Engineer: The target is the coenzyme Q-binding protein COQ10 START domain-containing protein from Polynucleobacter, and the binder is a nanobody, numbered sequentially along its chain.

Target: MAVLTLRRLDQVISKTILGIALLTTNLTVSADNLQDPFRVKANVVQQGDTFLITASYQSPLNQCQAYHFLTDYEAAKKVPGVIDSKATRHSDHKVLVERWAEEKILFFTIKLHTLIEYTEYPMKGTEFVQIKGDSKRFTGHWSILPNSSGTQIKYEGLLEPDSHLPMFILKYFIQNNLEDRFRFMAKMAADAQQLESACR

Starting binder: QVQLAESGGGLVQPGGSLRLSCSASGGISRFHTTGWYRQAPGKQRELVASIHKLAPGLTNYADSVKGRFTISRDNVEKRVYLEMNNLKPEDTAVYYCNAKRFGDDYWGQGTQVTVSS

Folding the sequences together gives this model.
Amino acid sequence: MAVLTLRRLDQVISKTILGIALLTTNLTVSADNLQDPFRVKANVVQQGDTFLITASYQSPLNQCQAYHFLTDYEAAKKVPGVIDSKATRHSDHKVLVERWAEEKILFFTIKLHTLIEYTEYPMKGTEFVQIKGDSKRFTGHWSILPNSSGTQIKYEGLLEPDSHLPMFILKYFIQNNLEDRFRFMAKMAADAQQLESACR
Amino acid sequence: QVQLAESGGGLVQPGGSLRLSCSASGGISRFHTTGWYRQAPGKQRELVASIHKLAPGLTNYADSVKGRFTISRDNVEKRVYLEMNNLKPEDTAVYYCNAKRFGDDYWGQGTQVTVSS
Repeated sequence: MAVLTLRRLDQVISKTILGIALLTTNLTVSADNLQDPFRVKANVVQQGDTFLITASYQSPLNQCQAYHFLTDYEAAKKVPGVIDSKATRHSDHKVLVERWAEEKILFFTIKLHTLIEYTEYPMKGTEFVQIKGDSKRFTGHWSILPNSSGTQIKYEGLLEPDSHLPMFILKYFIQNNLEDRFRFMAKMAADAQQLESACR
Repeated sequence: QVQLAESGGGLVQPGGSLRLSCSASGGISRFHTTGWYRQAPGKQRELVASIHKLAPGLTNYADSVKGRFTISRDNVEKRVYLEMNNLKPEDTAVYYCNAKRFGDDYWGQGTQVTVSS
């Protein structure tokens, strides 16, 4: 009880205070690392008038669950910046997605309206291309890579913006927001795992 | 079934040049990443160069070939090339075309490059 407790209370208080300090220190310094169960990585590289956007995260979803999450195009409206997302299926593996997004960059509000065609590859991922919209080009793919912990989800996208803002401002905005957006999506996917019974 | 075909290997003197070419059944443009690996006798296969479909100017090179080798993609002929200049005896190896899509790897049968005096 207490002496376990008085002597061990001194050690427990010291170890608890040290453990709290270490835990607090670990929470402050390593909390970002330990609180990233999805191991999100995101990067943007500018090449002329285009950006190559790459990202990945670790998901607990299996391939089927990940595929259903990635192909739930209308759920994209839950992602910050996306105002609406409407999907029209043309065939088993071709989907047109009309998407509205809004971003605030410094003193400007950037509004985007796009029509995107997705080509679906069951269990493997998707490829997409902008058919019409507010960028000059937007195309890329999502890949589902199974592993022992579930799946690694990878994204590569090429964006050629059509904007009056300088490219370095756009790059700064993308780089500073990209990781948080992908972390949000990874959290959404993990939360949806419990509800996806179509993959039993 | 995806099949990759290499061409352009051969015997060349030190300081010489070769151009390797790779094509794929169904077209090379459908792959997300393409590139070249090599394997010298008694050594492990190593990356030589790779190029992304979406960002062809974003290339990766092994340190040992930087400045001498150039990878490129031809959108008209739908091929991936490796231009090899200032060849050295240590470049002697079997060179393999590699292509990746959705995490899957595809390999060619290889083409021999021999650099000897």

How does it sit?

Analyst: Against the target's β-strands. In CDR1, His32 hydrogen-bonds to target Glu127 and His141. In CDR2, Leu54 and Ala55 rest on target Leu52, with Leu54 also covering Glu156 through Leu158. In CDR3, Phe102 lies across target Tyr121, Lys124 through Glu127, Trp142 and Ser143. Binder Arg101 hydrogen-bonds to Tyr121 and forms a salt bridge with Glu127, while binder Asp104 pairs with Lys124. These structures and all the binding changes are a model's predictions, not observations.

Engineer: Taking that as the template, what does the swap Lys100Glu do in CDR3?

Analyst: Predicted binding is improved, and this design becomes the template. Neither side chain makes a lasting contact with the target, so the contacts don't explain the gain.

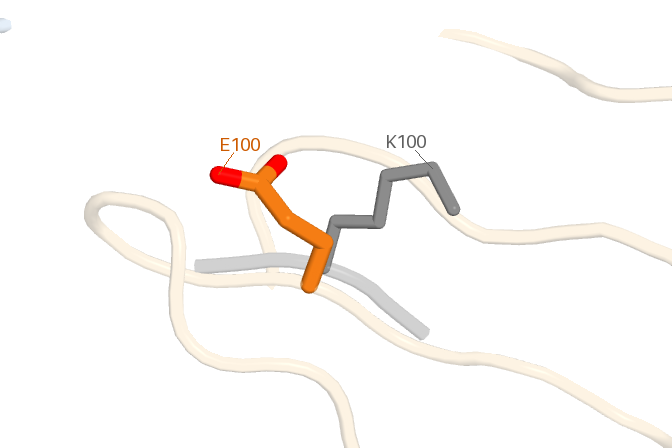
Lys100Glu, with no target residue near enough to draw; close-ups show old side chains in gray, new ones in orange and target residues in blue. The close-ups each come from a single predicted structure, whose polar contacts are dashed; the discussion ignores those that don't recur across predictions.

Engineer: What about Pro56Ser/Gly57His in CDR2, with Phe102Trp?

Analyst: Predicted binding is much weaker. Ser56 loses proline's faint contact with target Gln47, although His57 hydrogen-bonds to that glutamine. Trp102 keeps most of the phenylalanine's neighbors but trades target Trp142 for His141. The larger ring may fit poorly, or losing proline may loosen CDR2; the swaps can't be separated.

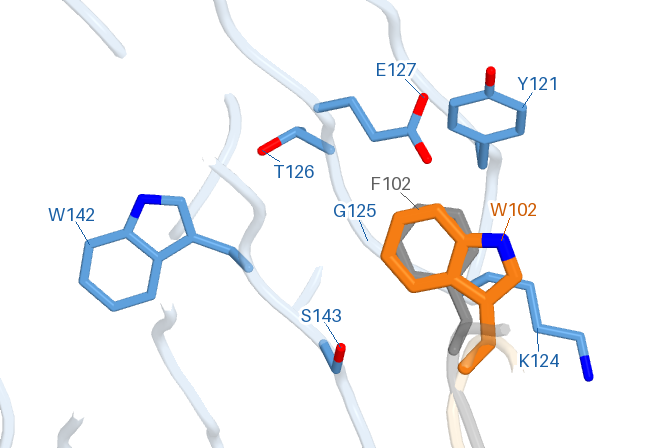
Phe102Trp beside target Tyr121, Lys124 through Glu127, Trp142 and Ser143.

Engineer: And Lys53Arg in CDR2?

Analyst: The calculation shows essentially no change. Lysine has no stable target contact, and arginine only grazes target Glu127, Gly140 and His141, apparently too lightly to matter. The template keeps lysine.

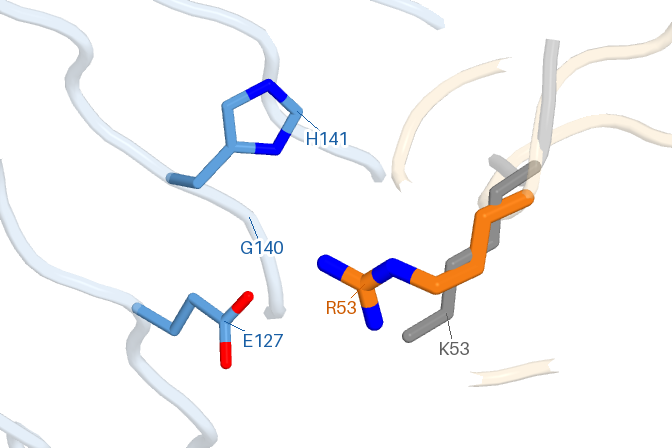
Lys53Arg with target Glu127, Gly140 and His141.

Engineer: How does Gly57Pro fare?

Analyst: It is disfavored by the calculation. Like glycine, proline just brushes target Gln47, but the effects spread. Binder Ala55 gains a backbone hydrogen bond to target Arg137, while both it and Leu54 come off target Leu52. Proline's restricted backbone probably reshapes the loop at the cost of hydrophobic packing.

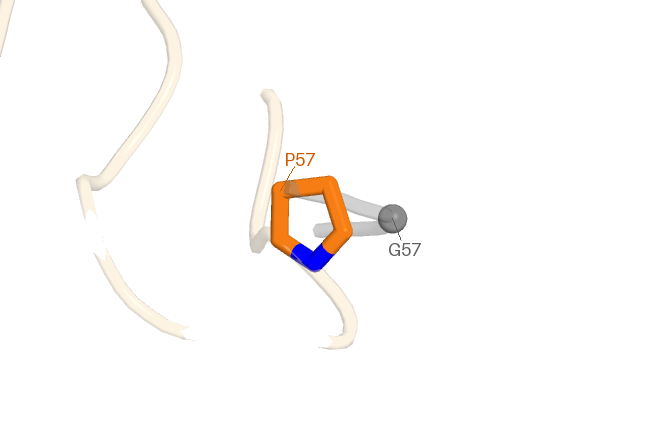
Gly57Pro, with the old binder laid onto the new pose and no target residue near enough to draw.

Engineer: What if it is Gly57Lys?

Analyst: Predicted binding is about the same, so glycine stays. Lysine also only skims target Gln47, and binder Leu58 loses its packing on target Leu52 without evident cost. Position 57 seems to accept a long side chain more readily than a constrained backbone.

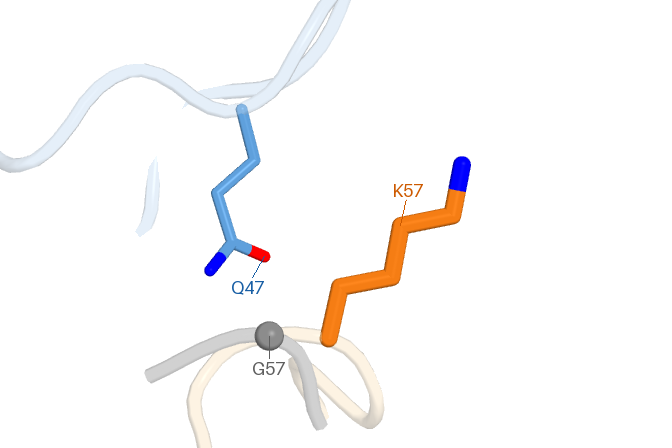
Gly57Lys next to target Gln47.

Engineer: Suppose Gly57Lys comes with two CDR3 swaps, as Gly57Lys/Phe102Tyr/Gly103Val.

Analyst: That comes out far behind in the prediction. The model cannot place this binder reliably, so its contacts are uncertain. Since Gly57Lys alone is neutral, suspicion falls on CDR3. Tyrosine adds a hydroxyl to a ring with many target neighbors, and valine restricts a glycine position that lightly touches target Leu145. Either could be responsible.

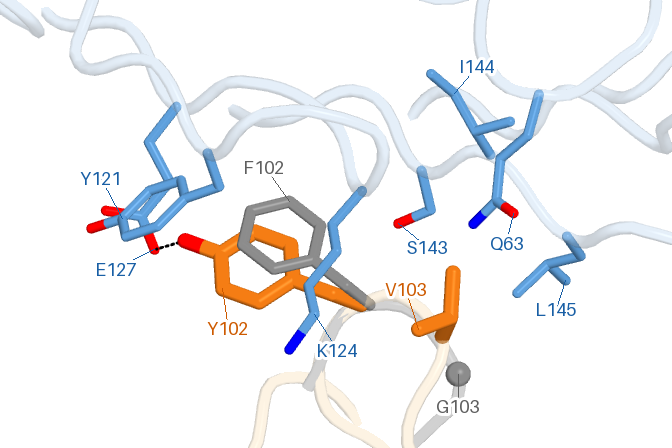
Phe102Tyr/Gly103Val with target Gln63, Tyr121, Lys124, Glu127 and Ser143 through Leu145.

Engineer: What does Leu58Val do in CDR2?

Analyst: It leaves predicted binding effectively unchanged. Valine keeps leucine's contact with target Leu52 and adds Gln47, so a smaller hydrophobic side chain appears sufficient. Leucine remains in the template.

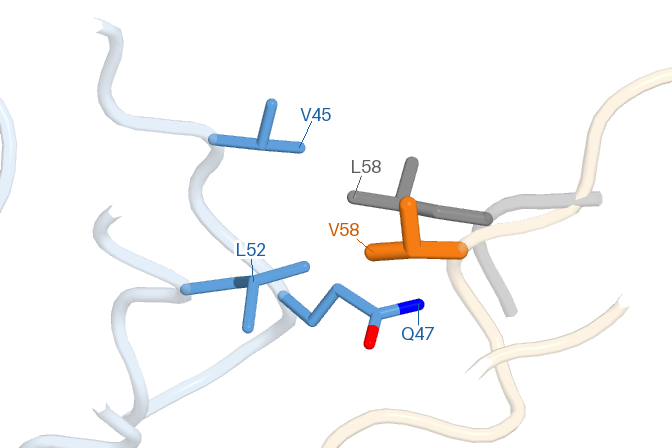
Leu58Val with target Val45, Gln47 and Leu52.

Engineer: How about His52Asn in CDR2, with Arg101Leu/Asp105Gln in CDR3?

Analyst: This design comes out ahead in the prediction and is the new template, retaining Glu100. Binder His52 hardly reaches target Glu156, whereas asparagine's amide hydrogen-bonds to it. Binder Leu54 gains packing on target Thr139 and Gly140, and Leu58 on Gln47. Meanwhile, Leu101 gives up arginine's salt bridge to Glu127 and its contacts with Tyr121, and position 105 has no persistent contact either way. A better-seated CDR2 may outweigh those losses, but no single swap can be credited.

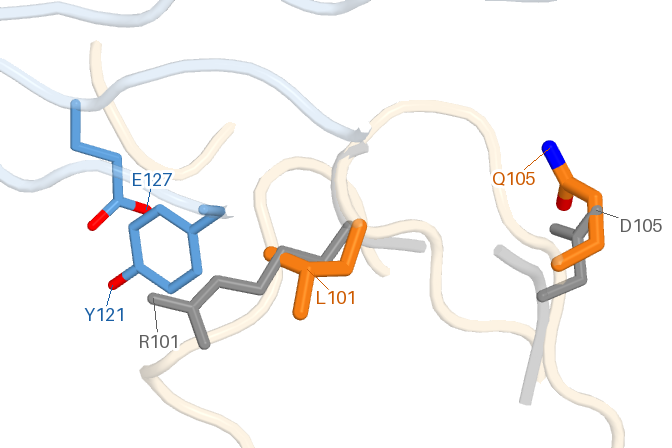
Arg101Leu/Asp105Gln with target Tyr121 and Glu127.

Engineer: On that template, what happens with Leu58Tyr?

Analyst: Predicted binding holds level, and the swap isn't kept. Leucine already rests on target Val45, Gln47 and Leu52. Tyrosine adds packing on Gln46 and hydrogen bonds to Thr50 and the backbone of Val45 and Gln47. Those bonds may only repay the cost of taking polar groups out of water.

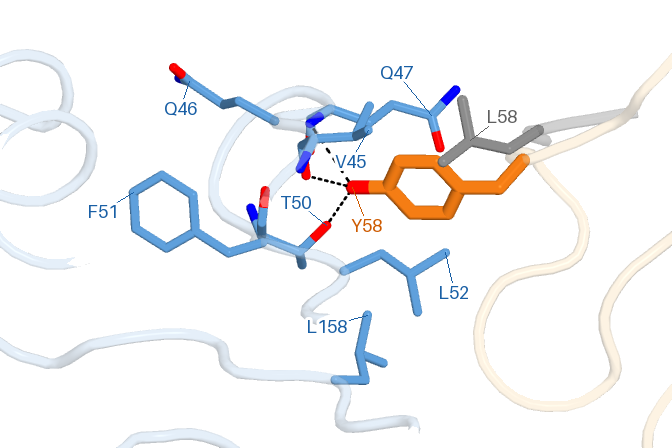
Leu58Tyr with target Val45 through Gln47, Thr50 through Leu52, and Leu158.

Engineer: And Phe102Leu?

Analyst: The swap is predicted to diminish binding. Leucine keeps target Tyr121 and Ser143 and picks up His141, but loses Lys124 through Glu127 and Trp142. Binder His32 gains packing on Glu127, while Leu54 leaves target Thr139 and Gly140. Hydrophobicity alone seems insufficient here: a flat ring covers surface that leucine cannot.

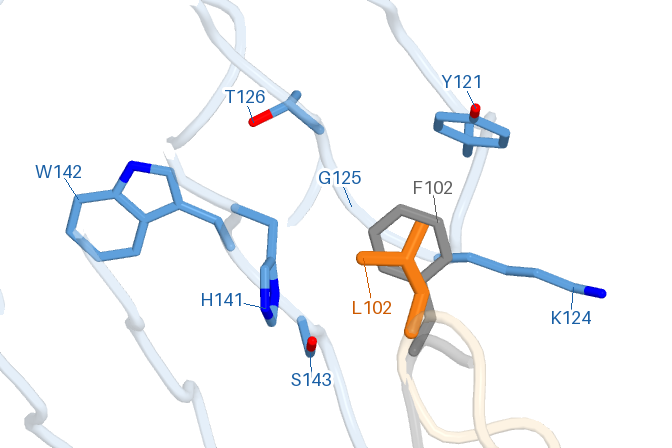
Phe102Leu with target Tyr121, Lys124 through Thr126, and His141 through Ser143.

Engineer: What comes of Leu54His?

Analyst: Predicted binding is reduced. Histidine keeps target Gly140 and Glu156 and hydrogen-bonds to His141, but loses Leu52, Thr139 and Gly157. Binder Lys53 gains a salt bridge to target Glu127, and Leu58 slips off Gln47. The new polar contacts apparently don't replace leucine's nonpolar fit.

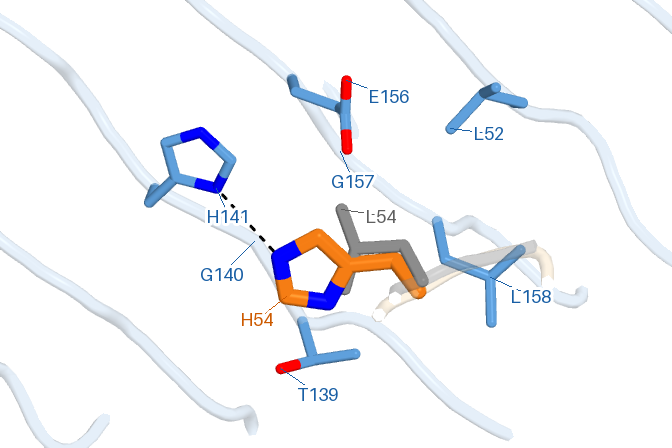
Leu54His with target Leu52, Thr139 through His141, and Glu156 through Leu158.

Engineer: Next door, what about Ala55Phe?

Analyst: The prediction is roughly a tie, so alanine stays. The ring keeps target Leu52 and reaches Leu158, but binder Leu54 loses Leu52 and binder Leu58 loses Gln47. The added bulk seems merely to redistribute the packing.

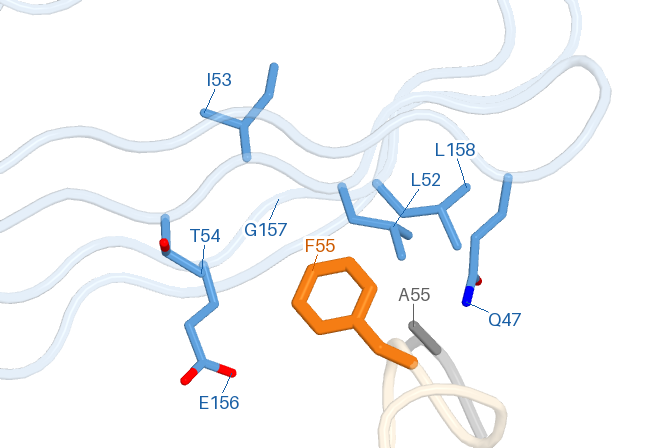
Ala55Phe with target Gln47, Leu52 through Thr54, and Glu156 through Leu158.

Engineer: Take one swap in each CDR: Arg30Gly/Leu54Glu/Gly103Ile.

Analyst: The calculation strongly disfavors it. Glu54 hydrogen-bonds to target His141, but leaves Leu52 and brings a negative charge close to Glu156. Ile103 packs against target Leu145 and Pro146, while binder Phe102 loses Glu127 and Lys53 forms a salt bridge with it. Position 30 only grazes Glu127 before and after. Charge repulsion and a disturbed CDR3 are both plausible causes, though neither is isolated.

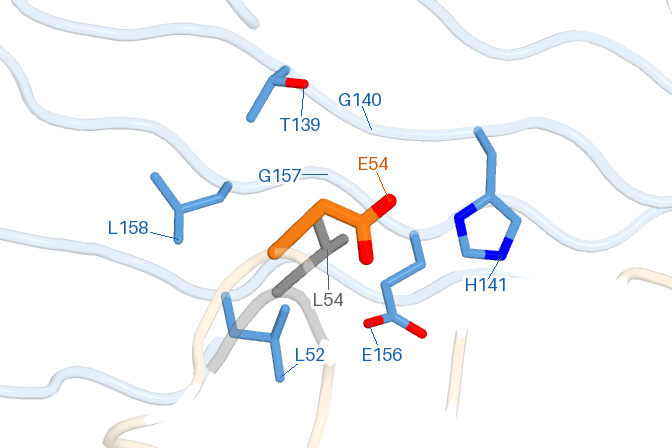
Leu54Glu with target Leu52, Thr139 through His141, and Glu156 through Leu158.

Engineer: Where does Arg30Pro/Leu58Ile/Phe102Leu land?

Analyst: Behind the template in the prediction. Pro30, like arginine, scarcely meets target Glu127, and Ile58 keeps Val45 and Leu52 but not Gln47. Leu102 again covers less than phenylalanine, and binder Leu54 again leaves target Thr139 and Gly140. Phe102Leu is disfavored alone, making it the likeliest cause.

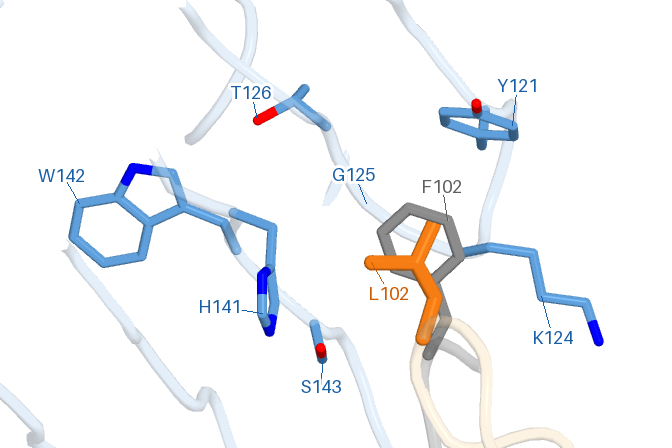
Phe102Leu with target Tyr121, Lys124 through Thr126, and His141 through Ser143.

Engineer: And Gly57Ser/Leu58Phe/Leu101Val?

Analyst: Predicted binding is essentially unchanged, and the template stands. Ser57 and the backbone of Phe58 hydrogen-bond to target Gln47, while Phe58 keeps leucine's packing partners. Val101 loses a marginal contact with target Glu127, and binder Leu54 trades target Leu52 for His141. Small gains and losses may cancel.

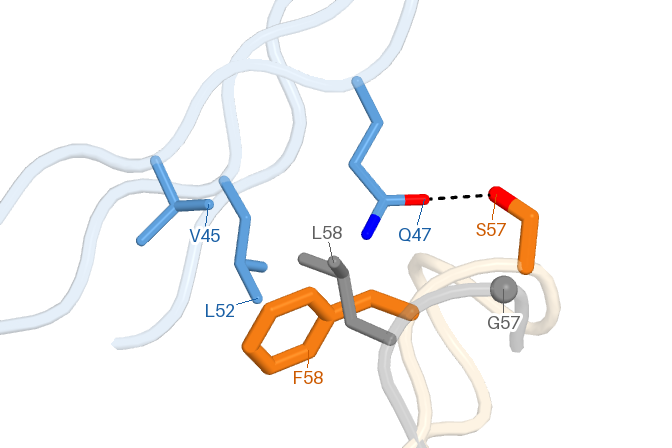
Gly57Ser/Leu58Phe with target Val45, Gln47 and Leu52.

Engineer: Which design is best overall?

Analyst: The one carrying His52Asn/Lys100Glu/Arg101Leu/Asp105Gln. Its predicted binding is much stronger than the starting design's, and its interface is modelled with confidence.

Final binder: QVQLAESGGGLVQPGGSLRLSCSASGGISRFHTTGWYRQAPGKQRELVASINKLAPGLTNYADSVKGRFTISRDNVEKRVYLEMNNLKPEDTAVYYCNAELFGDQYWGQGTQVTVSS

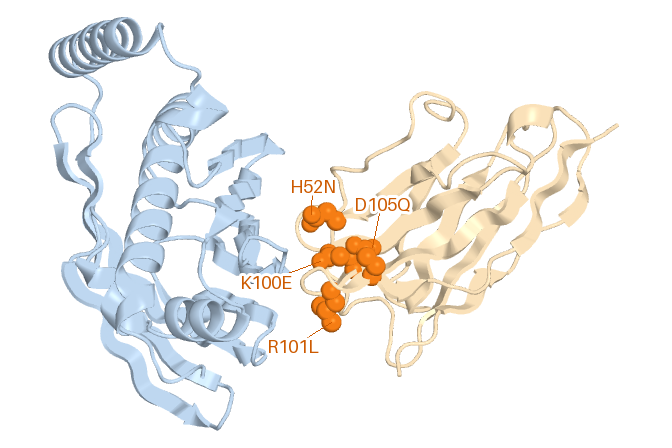
The final complex, with the target in pale blue, the binder in pale orange and side chains that differ from the start as orange spheres.

Engineer: So what does this target want from a binder?

Analyst: The predictions favor two hydrophobic anchors: Phe102 over the target surface from Tyr121 and Lys124 to Trp142 and Ser143, and Leu54 among target Leu52, Thr139, Gly140 and Glu156. Around them, the best design has His32 hydrogen-bonded to target Glu127 and His141, Asn52 to Glu156, and Asp104 paired with Lys124, although none is tested alone. It also carries Glu100, favored for unclear reasons, and does without an arginine at 101.

Binder position 55 accepts alanine or phenylalanine, and 58 takes aliphatic or aromatic side chains, with no predicted reward for extra contacts. The predictions argue against proline at 57, histidine at 54 and leucine at 102. Glutamate at 54, larger aromatics at 102 and branched residues at 103 also look risky, but that evidence comes only from combined swaps.